The target is an HTH marR-type domain-containing protein from Pararobbsia, and the sequence used here may be a single domain of it. The site lies mainly along its C-terminal helices, where a strip of hydrophobic side chains is edged by charged ones.

Target sequence: MADRLMRTETAQCLARESLNEEQYRILLSFDGPRQHTFKELRDKALTNVATLAMNVDRLDERKLVNKMRDPSHKRRTYASITDEGRALVDRVQHDVERAHTEVERAFGTSNASMLKNLLVEFVRVGEVAH

Starting design, a helical minibinder of 94 residues: PSRRQQILLQLANLIKKALTKIPPSDFAFLLEHALHIALDELDKSKDKSQEAKNKRKFFEDMLALAKKIMASDDEKEQQEYANQIVDLVKKEAN

Predicted starting complex, target first:
């Protein structure tokens, strides 16, 4: 899913968790609980050094990530996602999924399926005689 | 009517039906999901024709309106954007 086309419902769920899109992209950049360099996170989150540093500090303050300095290389900084940070990501994804299912039920699953099918059929229909 | 026109007329009717059954923000939520599926399908086709570009523009215009509905706290404003989505589909059908 391209980060430039982040779904509006995800952003609304993030707002309830007091997160913005950049912070969410950073949280998604962690590959498991291991330590990650700022270079890894910057590259995965498609952001710049200053923005990354600021948001990692904010996430660390909230206990969603742990920011660490290498005691033997004081300029090298690492971060890891906490259990709380992982749970938050999972909660956002689950809430979006549940909300979507509830709205589909309210509209009718047959109607919701037809909406998807008509748009996909439109992609597949070729230009023919007018 | 052509198959293309039949699809778009059915779409317009379904959208009008949705707007009588669920709030505009809920409809926008469903439409956004469906549009991402359609855009992904279009991307998989690797079709670079003018028709494919026109279809992408159509989907992106609807998506922009759906996002405006979901971002709005004003029900009147939400309804206005929803009406614009219906008009966009009807225009595309012609």
């Amino acid at each position: 899913m391209a980060d430039r086309l982040m779904r509006t419902e995800t952003a609304q769920c993030l707002a309830r968790e007091s997160l913005n899109e950049e912070q969410y992209r950073i949280l998604l950049s962690f590959d498991g609980p291991r330590q990650h360099t700022f270079k890894e996170l910057r590259d995965k989150a498609l952001t710049n050094v200053a923005t990354l540093a600021m948001n990692v500090d904010r996430l660390d303050e909230r206990k969603l990530v742990n920011k660490m300095r290498d005691p033997s290389h004081k300029r090298r900084t690492y971060a890891s996602i906490t259990d709380e940070g992982r749970a938050l990501v999972d909660r956002v994804q689950h809430d979006v999924e549940r909300a979507h299912t509830e709205v589909e039920r309210a509209f009718g699953t047959s109607n919701a399926s037809m909406l998807k099918n008509l748009l996909v059929e439109f992609v597949r229909v070729g230009e023919v005689a007018h | 009517p052509s198959r293309r026109q039949q699809i778009l007329l059915q779409l317009a009717n379904l959208i009008k039906k949705a707007l009588t059954k669920i709030p505009p923000s809920d409809f926008a939520f469903l439409l956004e999901h469906a549009l991402h599926i359609a855009l992904d399908e279009l991307d998989k086709s690797k079709d670079k024709s003018q028709e494919a570009k026109n279809k992408r523009k159509f989907f992106e215009d609807m998506l922009a309106l759906a996002k405006k509905i979901m971002a709005s706290d004003d029900e009147k404003e939400q309804q206005e954007y929803a009406n614009q989505i219906v008009d966009l589909v009807k225009k595309e059908a012609n």

Every structure and every effect on binding described here is computed, not measured.

Binder helices 1, 2 and 3 initially cover the target's Phe107, Leu115, Leu118, Leu119, Phe122 and Val123, and also reach its N-terminal segment. Each trial makes swaps in the binder and is compared with the parent, the best design so far.

Trial 1 is His36→Tyr + Met70→Gln. His36, in helix 2, rests on target Arg7, and Met70, in helix 3, on target Thr8 and Glu9. Predicted binding is unchanged. Tyr36 finds no lasting partner and Gln70 only grazes Thr8, so the old contacts seem to contribute little. The starting design remains the parent.

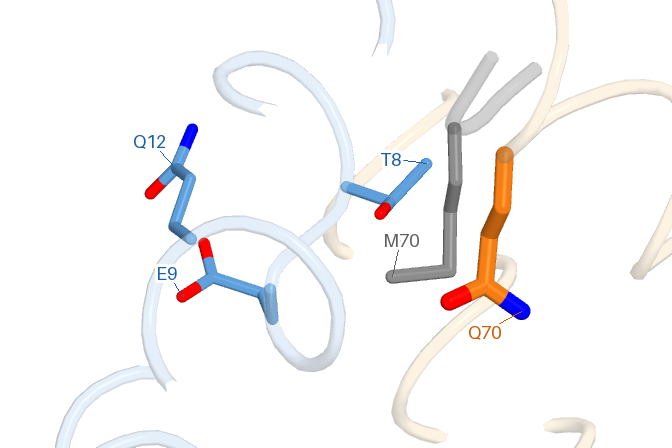
Met70→Gln near target Thr8, Glu9 and Gln12, with the old side chain gray, the new one orange and target residues blue. Dashes in these pictures mark polar contacts in a single prediction; the description keeps to bonds found in a majority of the models.

Trial 2 makes Ala34→Arg + Leu42→Val in helix 2, where Ala34 lies against target Leu115 and Lys116, and Leu42 against target Val123. Predicted affinity stays about level. Both positions keep their packing, and Arg34 adds a salt bridge to target Glu104 and a hydrogen bond to the backbone of target Ala112. Exposed polar contacts often barely repay the water they displace, which may apply here.

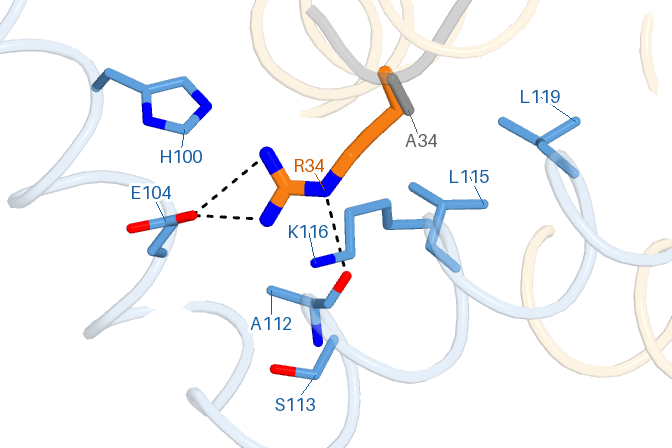
Ala34→Arg among target Glu104, Ala112, Leu115 and Lys116.

Trial 3 turns to helix 1 with Leu11→Met + Lys17→Gln. Leu11 touches target Leu119, and Lys17 hydrogen-bonds to target Asn111. The variant is predicted to bind about as well as the parent. Met11, still hydrophobic, reaches target Leu118 too, while Gln17 loses the hydrogen bond. Either both effects are small or they cancel.

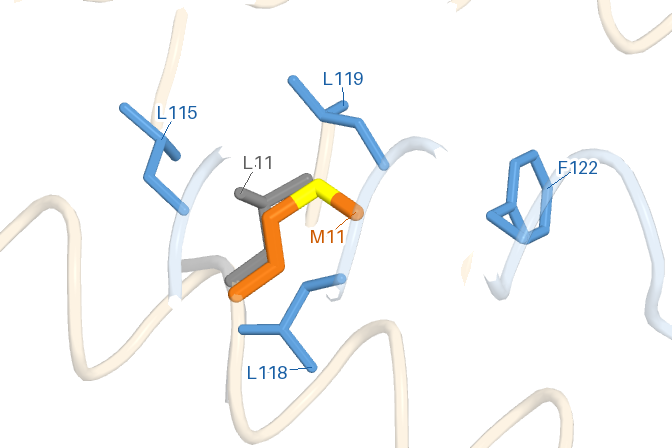
Leu11→Met beside target Leu115, Leu118, Leu119 and Phe122.

Trial 4, Lys17→Glu + Ile37→Met, replaces the same lysine and a helix 2 residue that leans on target Lys116. Predicted binding holds steady. Met37 takes over that contact and Glu17 hardly reaches Asn111. Since even a charge reversal is tolerated, the lysine's hydrogen bond looks dispensable.

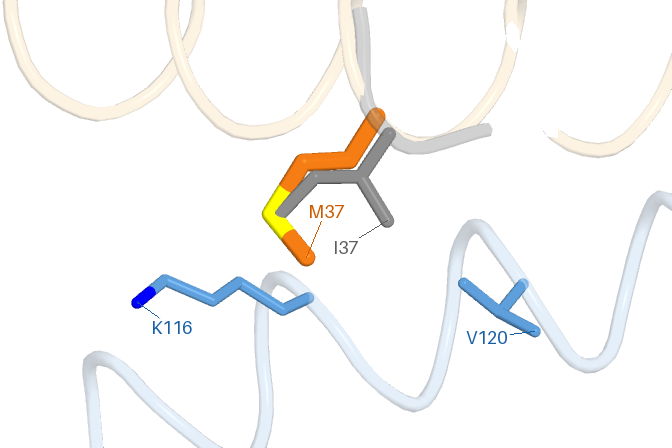
Ile37→Met next to target Lys116 and Val120.

In trial 5, the swaps are Arg4→Glu + Leu11→Glu. Arg4 lies across target Phe122 and Val125, and Leu11 meets target Leu119. Predicted affinity is far lower. The variant has no reliable docked position, so its contacts cannot be read. A likely cause is the cost of burying a carboxylate among the target's leucines at position 11, although Glu4, close to target Glu121, could contribute. The parent is kept.

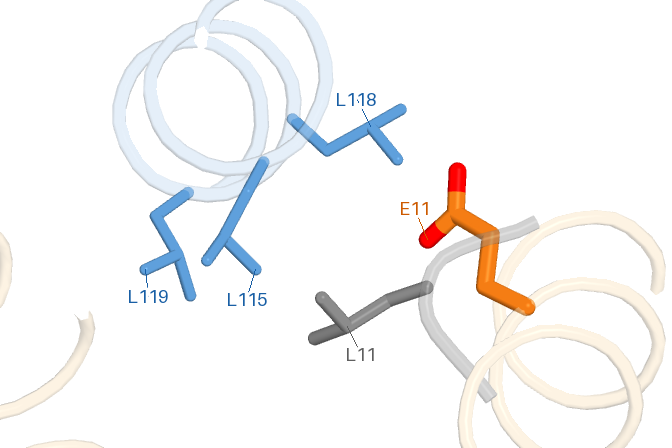
Leu11→Glu, with the variant laid onto the parent's pose, near target Leu115, Leu118 and Leu119.

Trial 6 pairs Leu8→Met + Lys67→Glu. Leu8 contacts target Phe122, and Lys67, in helix 3, hydrogen-bonds to the backbone of target Met6. The pair is expected neither to help nor to hurt. Met8 preserves the packing, while Glu67 merely brushes the target's Arg4, suggesting that the backbone bond matters little.

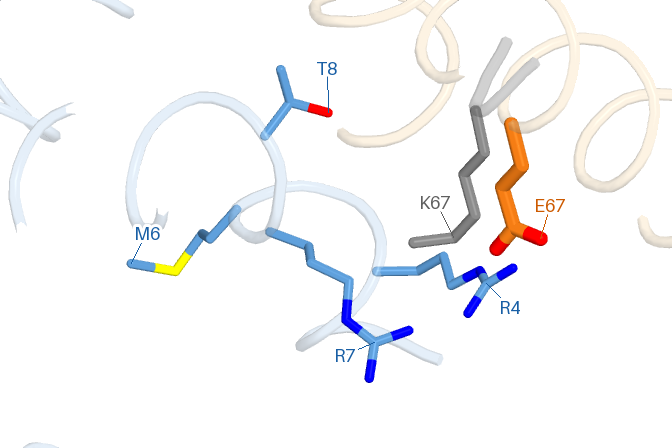
Lys67→Glu near target Arg4, Met6, Arg7 and Thr8.

Trial 7 is Arg4→Leu + Leu14→Ile. Binder Arg4 covers target Phe122 and Val125, while Leu14 nestles among target Phe107, Asn111, Met114 and Leu115. Predicted binding is essentially the same. Both replacements keep those partners, so position 4 probably works through its carbon chain and does not need a positive charge.

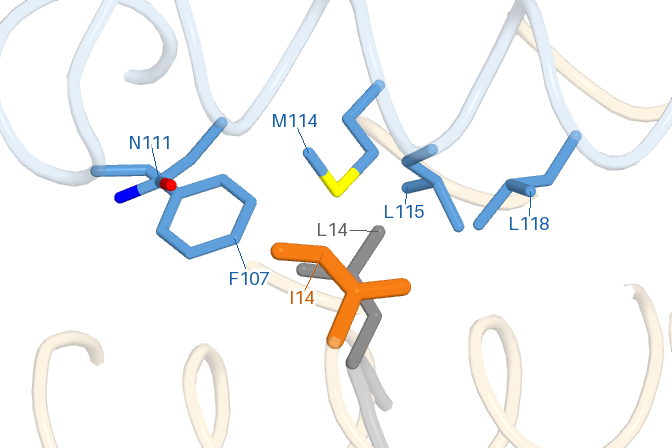
Leu14→Ile amid target Phe107, Asn111, Met114, Leu115 and Leu118.

Trial 8 brings Leu11→Phe + Leu31→Met. Leu11 sits on target Leu119, and Leu31, in helix 2, is at the fringe of target Leu115 and Leu119. Predicted affinity hardly moves. Phe11 spans target Leu115, Leu118 and Leu119, and Met31 settles on Leu115, but binder Phe59 loses Leu119. Extra bulk seems to redistribute the packing without adding to its value.

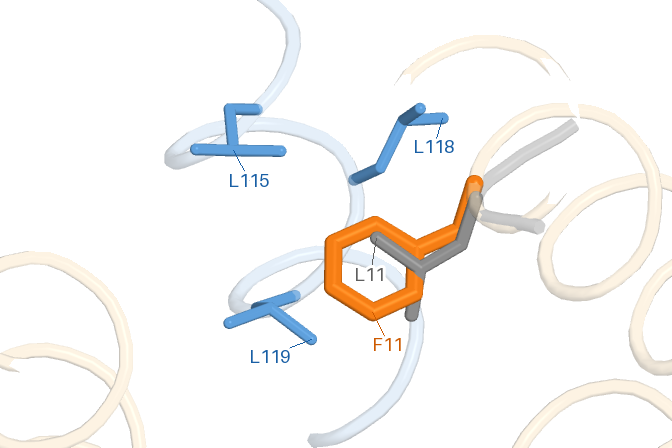
Leu11→Phe against target Leu115, Leu118 and Leu119.

Trial 9 changes helix 2 with Phe29→Asp + His33→Arg. Phe29 lies on target Glu9, Ala99, His100 and Val103, and His33 on His100. Predicted binding is improved, and the variant becomes the parent. Arg33 keeps His100, hydrogen-bonds to it and forms a salt bridge with target Glu104. Asp29 hydrogen-bonds to target Thr10, though it lies near the like charge of target Glu21, and binder Glu32 now meets target Arg25. Polar groups may suit this charged edge better than a ring, but neither swap can be credited alone.

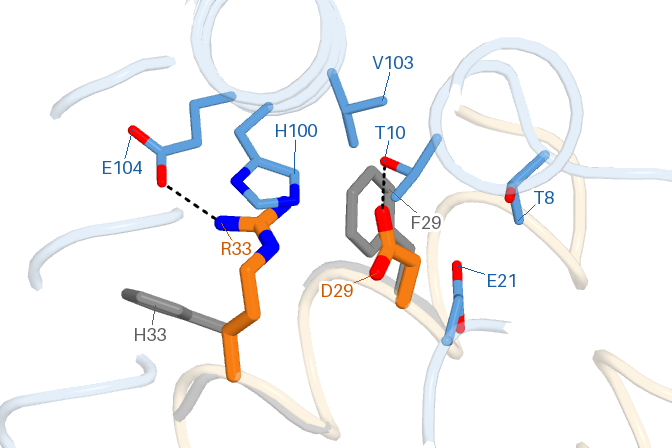
Phe29→Asp + His33→Arg, with the old binder laid onto the new pose, near target Thr10, Glu21, His100 and Glu104.

Trial 10 tests Leu8→His + Met70→Leu, at residues touching target Phe122 and Thr8, respectively. Predicted binding matches that of the new parent, which stays in place. His8 still lies against Phe122, and Leu70 only skims Thr8 and target Glu21. Position 8 apparently accepts a polar ring as well as an aliphatic chain.

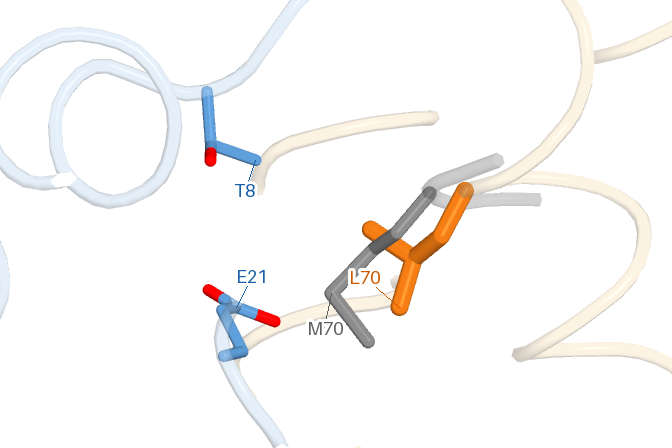
Met70→Leu near target Thr8 and Glu21.

Trial 11 is Lys17→Asn + Phe59→Pro. Lys17 rests on target Asn111, and Phe59, in helix 3, covers target Leu119, Phe122 and Val123. No clear change in affinity is predicted. Both new residues make only glancing contact, while binder Ala38 picks up target Val120 and Val123. The ring at position 59 seems unnecessary, though proline's usual cost to a helix calls for caution.

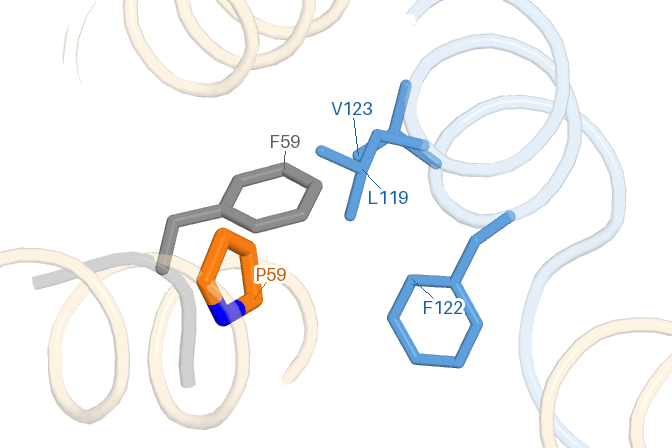
Phe59→Pro facing target Leu119, Phe122 and Val123.

Trial 12 combines Lys67→Arg + Met70→Gln in helix 3. In this parent, Lys67 forms a salt bridge with target Glu22, and Met70 touches target Thr8. The pair is predicted to strengthen binding and is carried forward. Arg67 lies along target Arg25 and Leu46 and hydrogen-bonds to the backbones of target Ala45 and Leu46. Gln70 meets target Glu21, and binder Arg33 gains a salt bridge to target Glu97. Arginine's broad guanidinium group can engage neighboring carbonyls, which may outweigh repulsion from Arg25. Gln70 brought no gain in trial 1, but its surroundings and partner swap differed, so it may share the credit.

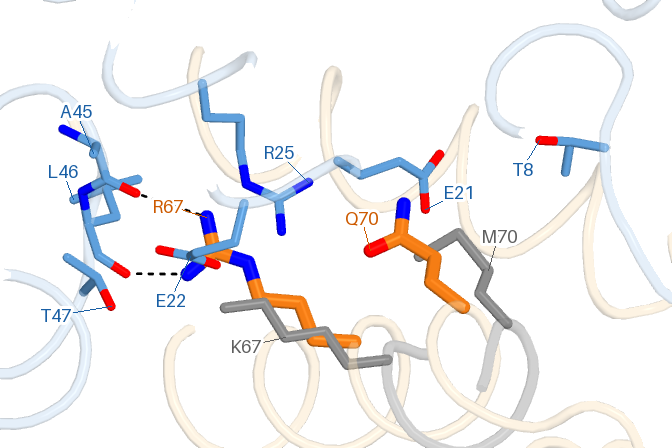
Lys67→Arg + Met70→Gln near target Glu21, Glu22, Arg25, Ala45 and Leu46.

Trial 13 introduces Ile7→Thr + Ala34→Tyr. Ile7, in helix 1, fits among target Leu118, Glu121, Phe122 and Val125, and Ala34 faces target Leu115 and Lys116. Predicted binding is sharply reduced, so the parent stands. Thr7 no longer reaches Val125, and binder Arg3 loses it too. Tyr34 keeps its neighbors and hydrogen-bonds to target Glu104. A smaller, polar residue probably covers the hydrophobic patch poorly, though the rigid tyrosine could also disturb the fit.

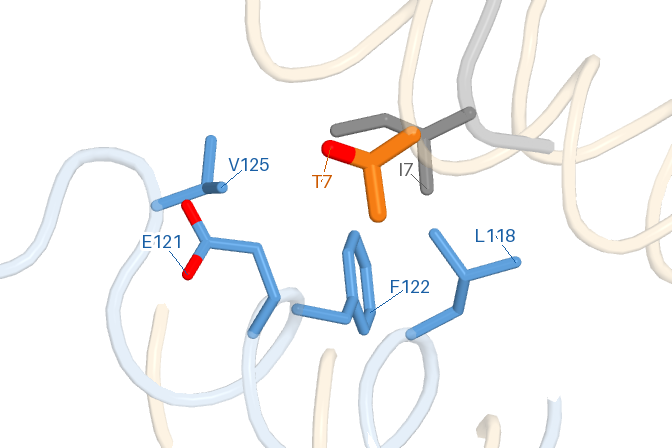
Ile7→Thr among target Leu118, Glu121, Phe122 and Val125.

Trial 14, Leu14→Asn + Ala34→Tyr, joins the same alanine swap to one at the leucine contacting target Phe107, Asn111, Met114 and Leu115. This variant is predicted to bind worse and is set aside. Asn14 hydrogen-bonds to the backbone of Asn111 but loses Met114, and Tyr34 again bonds to target Glu104. An amide may be a poor fit where isoleucine is tolerated. However, Tyr34 is present in both this trial and trial 13, and could account for part of each loss.

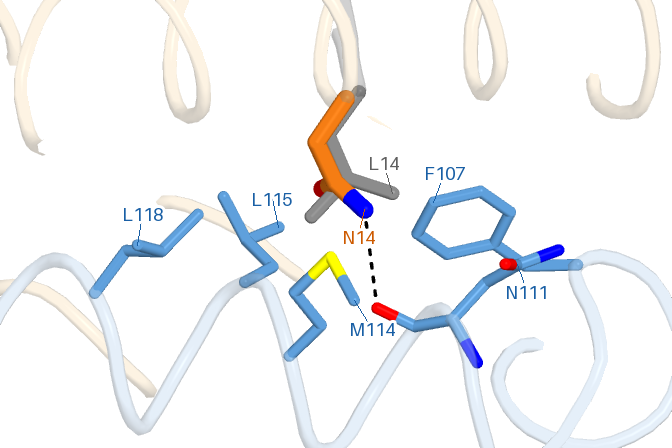
Leu14→Asn beside target Phe107, Asn111, Met114 and Leu115.

Trial 15 makes Ser25→Asn + Ile37→Glu in helix 2. Ser25 is scarcely in contact with target Met6 and Thr8, and Ile37 leans on target Lys116. Predicted affinity is about equal to the parent's. Asn25 hydrogen-bonds to the Met6 backbone and Glu37 pairs with Lys116, while binder Asp73 loses a salt bridge to target Arg7. These peripheral gains and losses may offset one another.

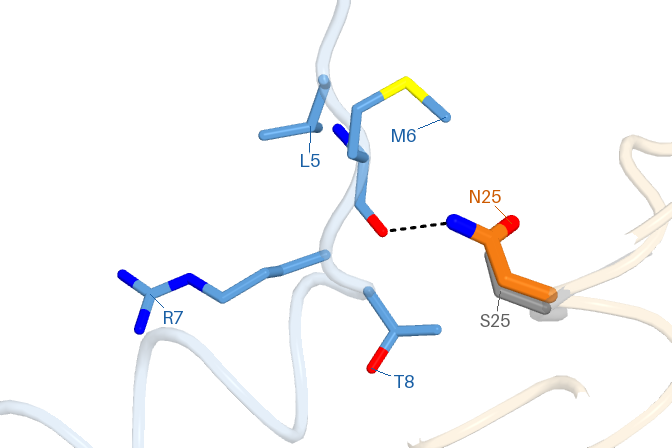
Ser25→Asn near target Leu5, Met6, Arg7 and Thr8.

Trial 16 is Lys17→Tyr + Glu41→Met. Lys17 hydrogen-bonds to target Asn111. Glu41, in helix 2, lies on target Val120 and Val123 and forms a salt bridge with target Arg124. The swaps are predicted to weaken binding and are not kept. Tyr17 shifts to target Phe107, while Met41 retains the packing but cannot pair with the arginine's charge. Since Gln, Glu and Asn are tolerated at position 17, the lost salt bridge is the likelier cause, though tyrosine's bulk is not ruled out.

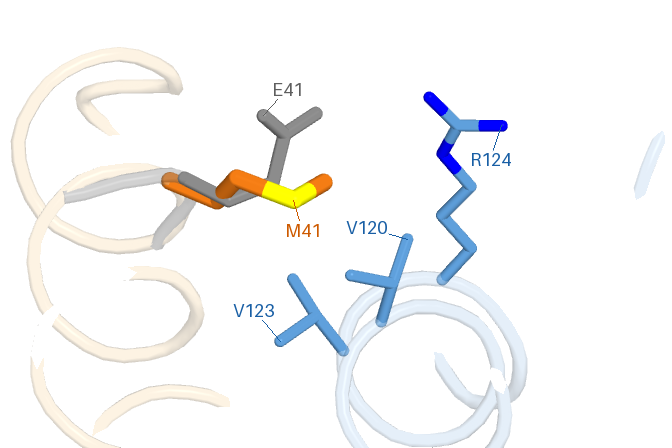
Glu41→Met next to target Val120, Val123 and Arg124.

Trial 17 applies Asp26→Ser + Phe59→Leu. Asp26, in helix 2, touches target Val103, and Phe59 covers target Leu119, Phe122 and Val123. Predicted affinity is higher, making this the new parent. Ser26 stays on Val103 and Leu59 keeps only Phe122, while binder Leu11 gains target Leu118 and binder His36 gains target Ala45. These contacts do not clearly explain the result. Removing a charge beside valine may help, or the smaller leucine may let the helices settle.

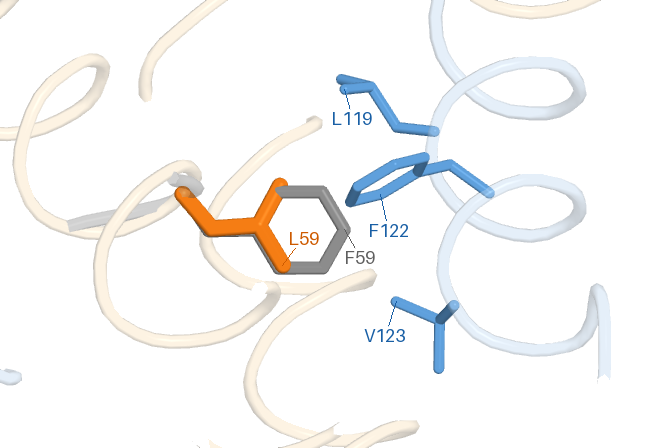
Phe59→Leu facing target Leu119, Phe122 and Val123.

The best design overall is the trial 17 variant, which carries Asp26→Ser + Phe29→Asp + His33→Arg + Phe59→Leu + Lys67→Arg + Met70→Gln. It is predicted to bind far better than the starting design, with a confidently modelled interface.

Final sequence: PSRRQQILLQLANLIKKALTKIPPSSFADLLERALHIALDELDKSKDKSQEAKNKRKFLEDMLALARKIQASDDEKEQQEYANQIVDLVKKEAN

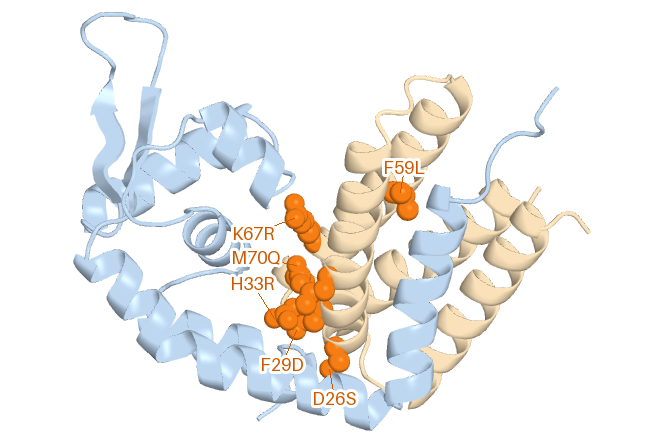
The whole final complex, with the target pale blue, the binder pale orange and side chains that differ from the start as orange spheres.

Against this target, the predictions favor a hydrophobic face on helix 1, with binder positions 7, 11 and 14 covering the strip from target Phe107 to Val125. Isoleucine suits position 7, leucine, methionine or phenylalanine suits 11, and leucine or isoleucine suits 14. Leucine is enough at position 59, beside target Phe122.

Around this core, the favored design is more polar. It has Ser26, Asp29 by target Thr8, Arg33 by target Glu97 and His100, and Glu41 paired with target Arg124. Arg67 reaches the backbone of target Ala45 and Leu46, with Gln70 near target Glu21 and Arg25. Positions 8 and 37 are permissive, and 17 accepts several polar side chains.

The predictions argue against polar or charged residues at 7, 11 and 14, tyrosine at 34, and giving up the acid at 41, with glutamate at 4 and tyrosine at 17 also suspect. Each warning rests on paired swaps, so the individual causes remain inferences. Added hydrogen bonds or salt bridges do not reliably raise predicted affinity, and are best sought with the hydrophobic core left intact.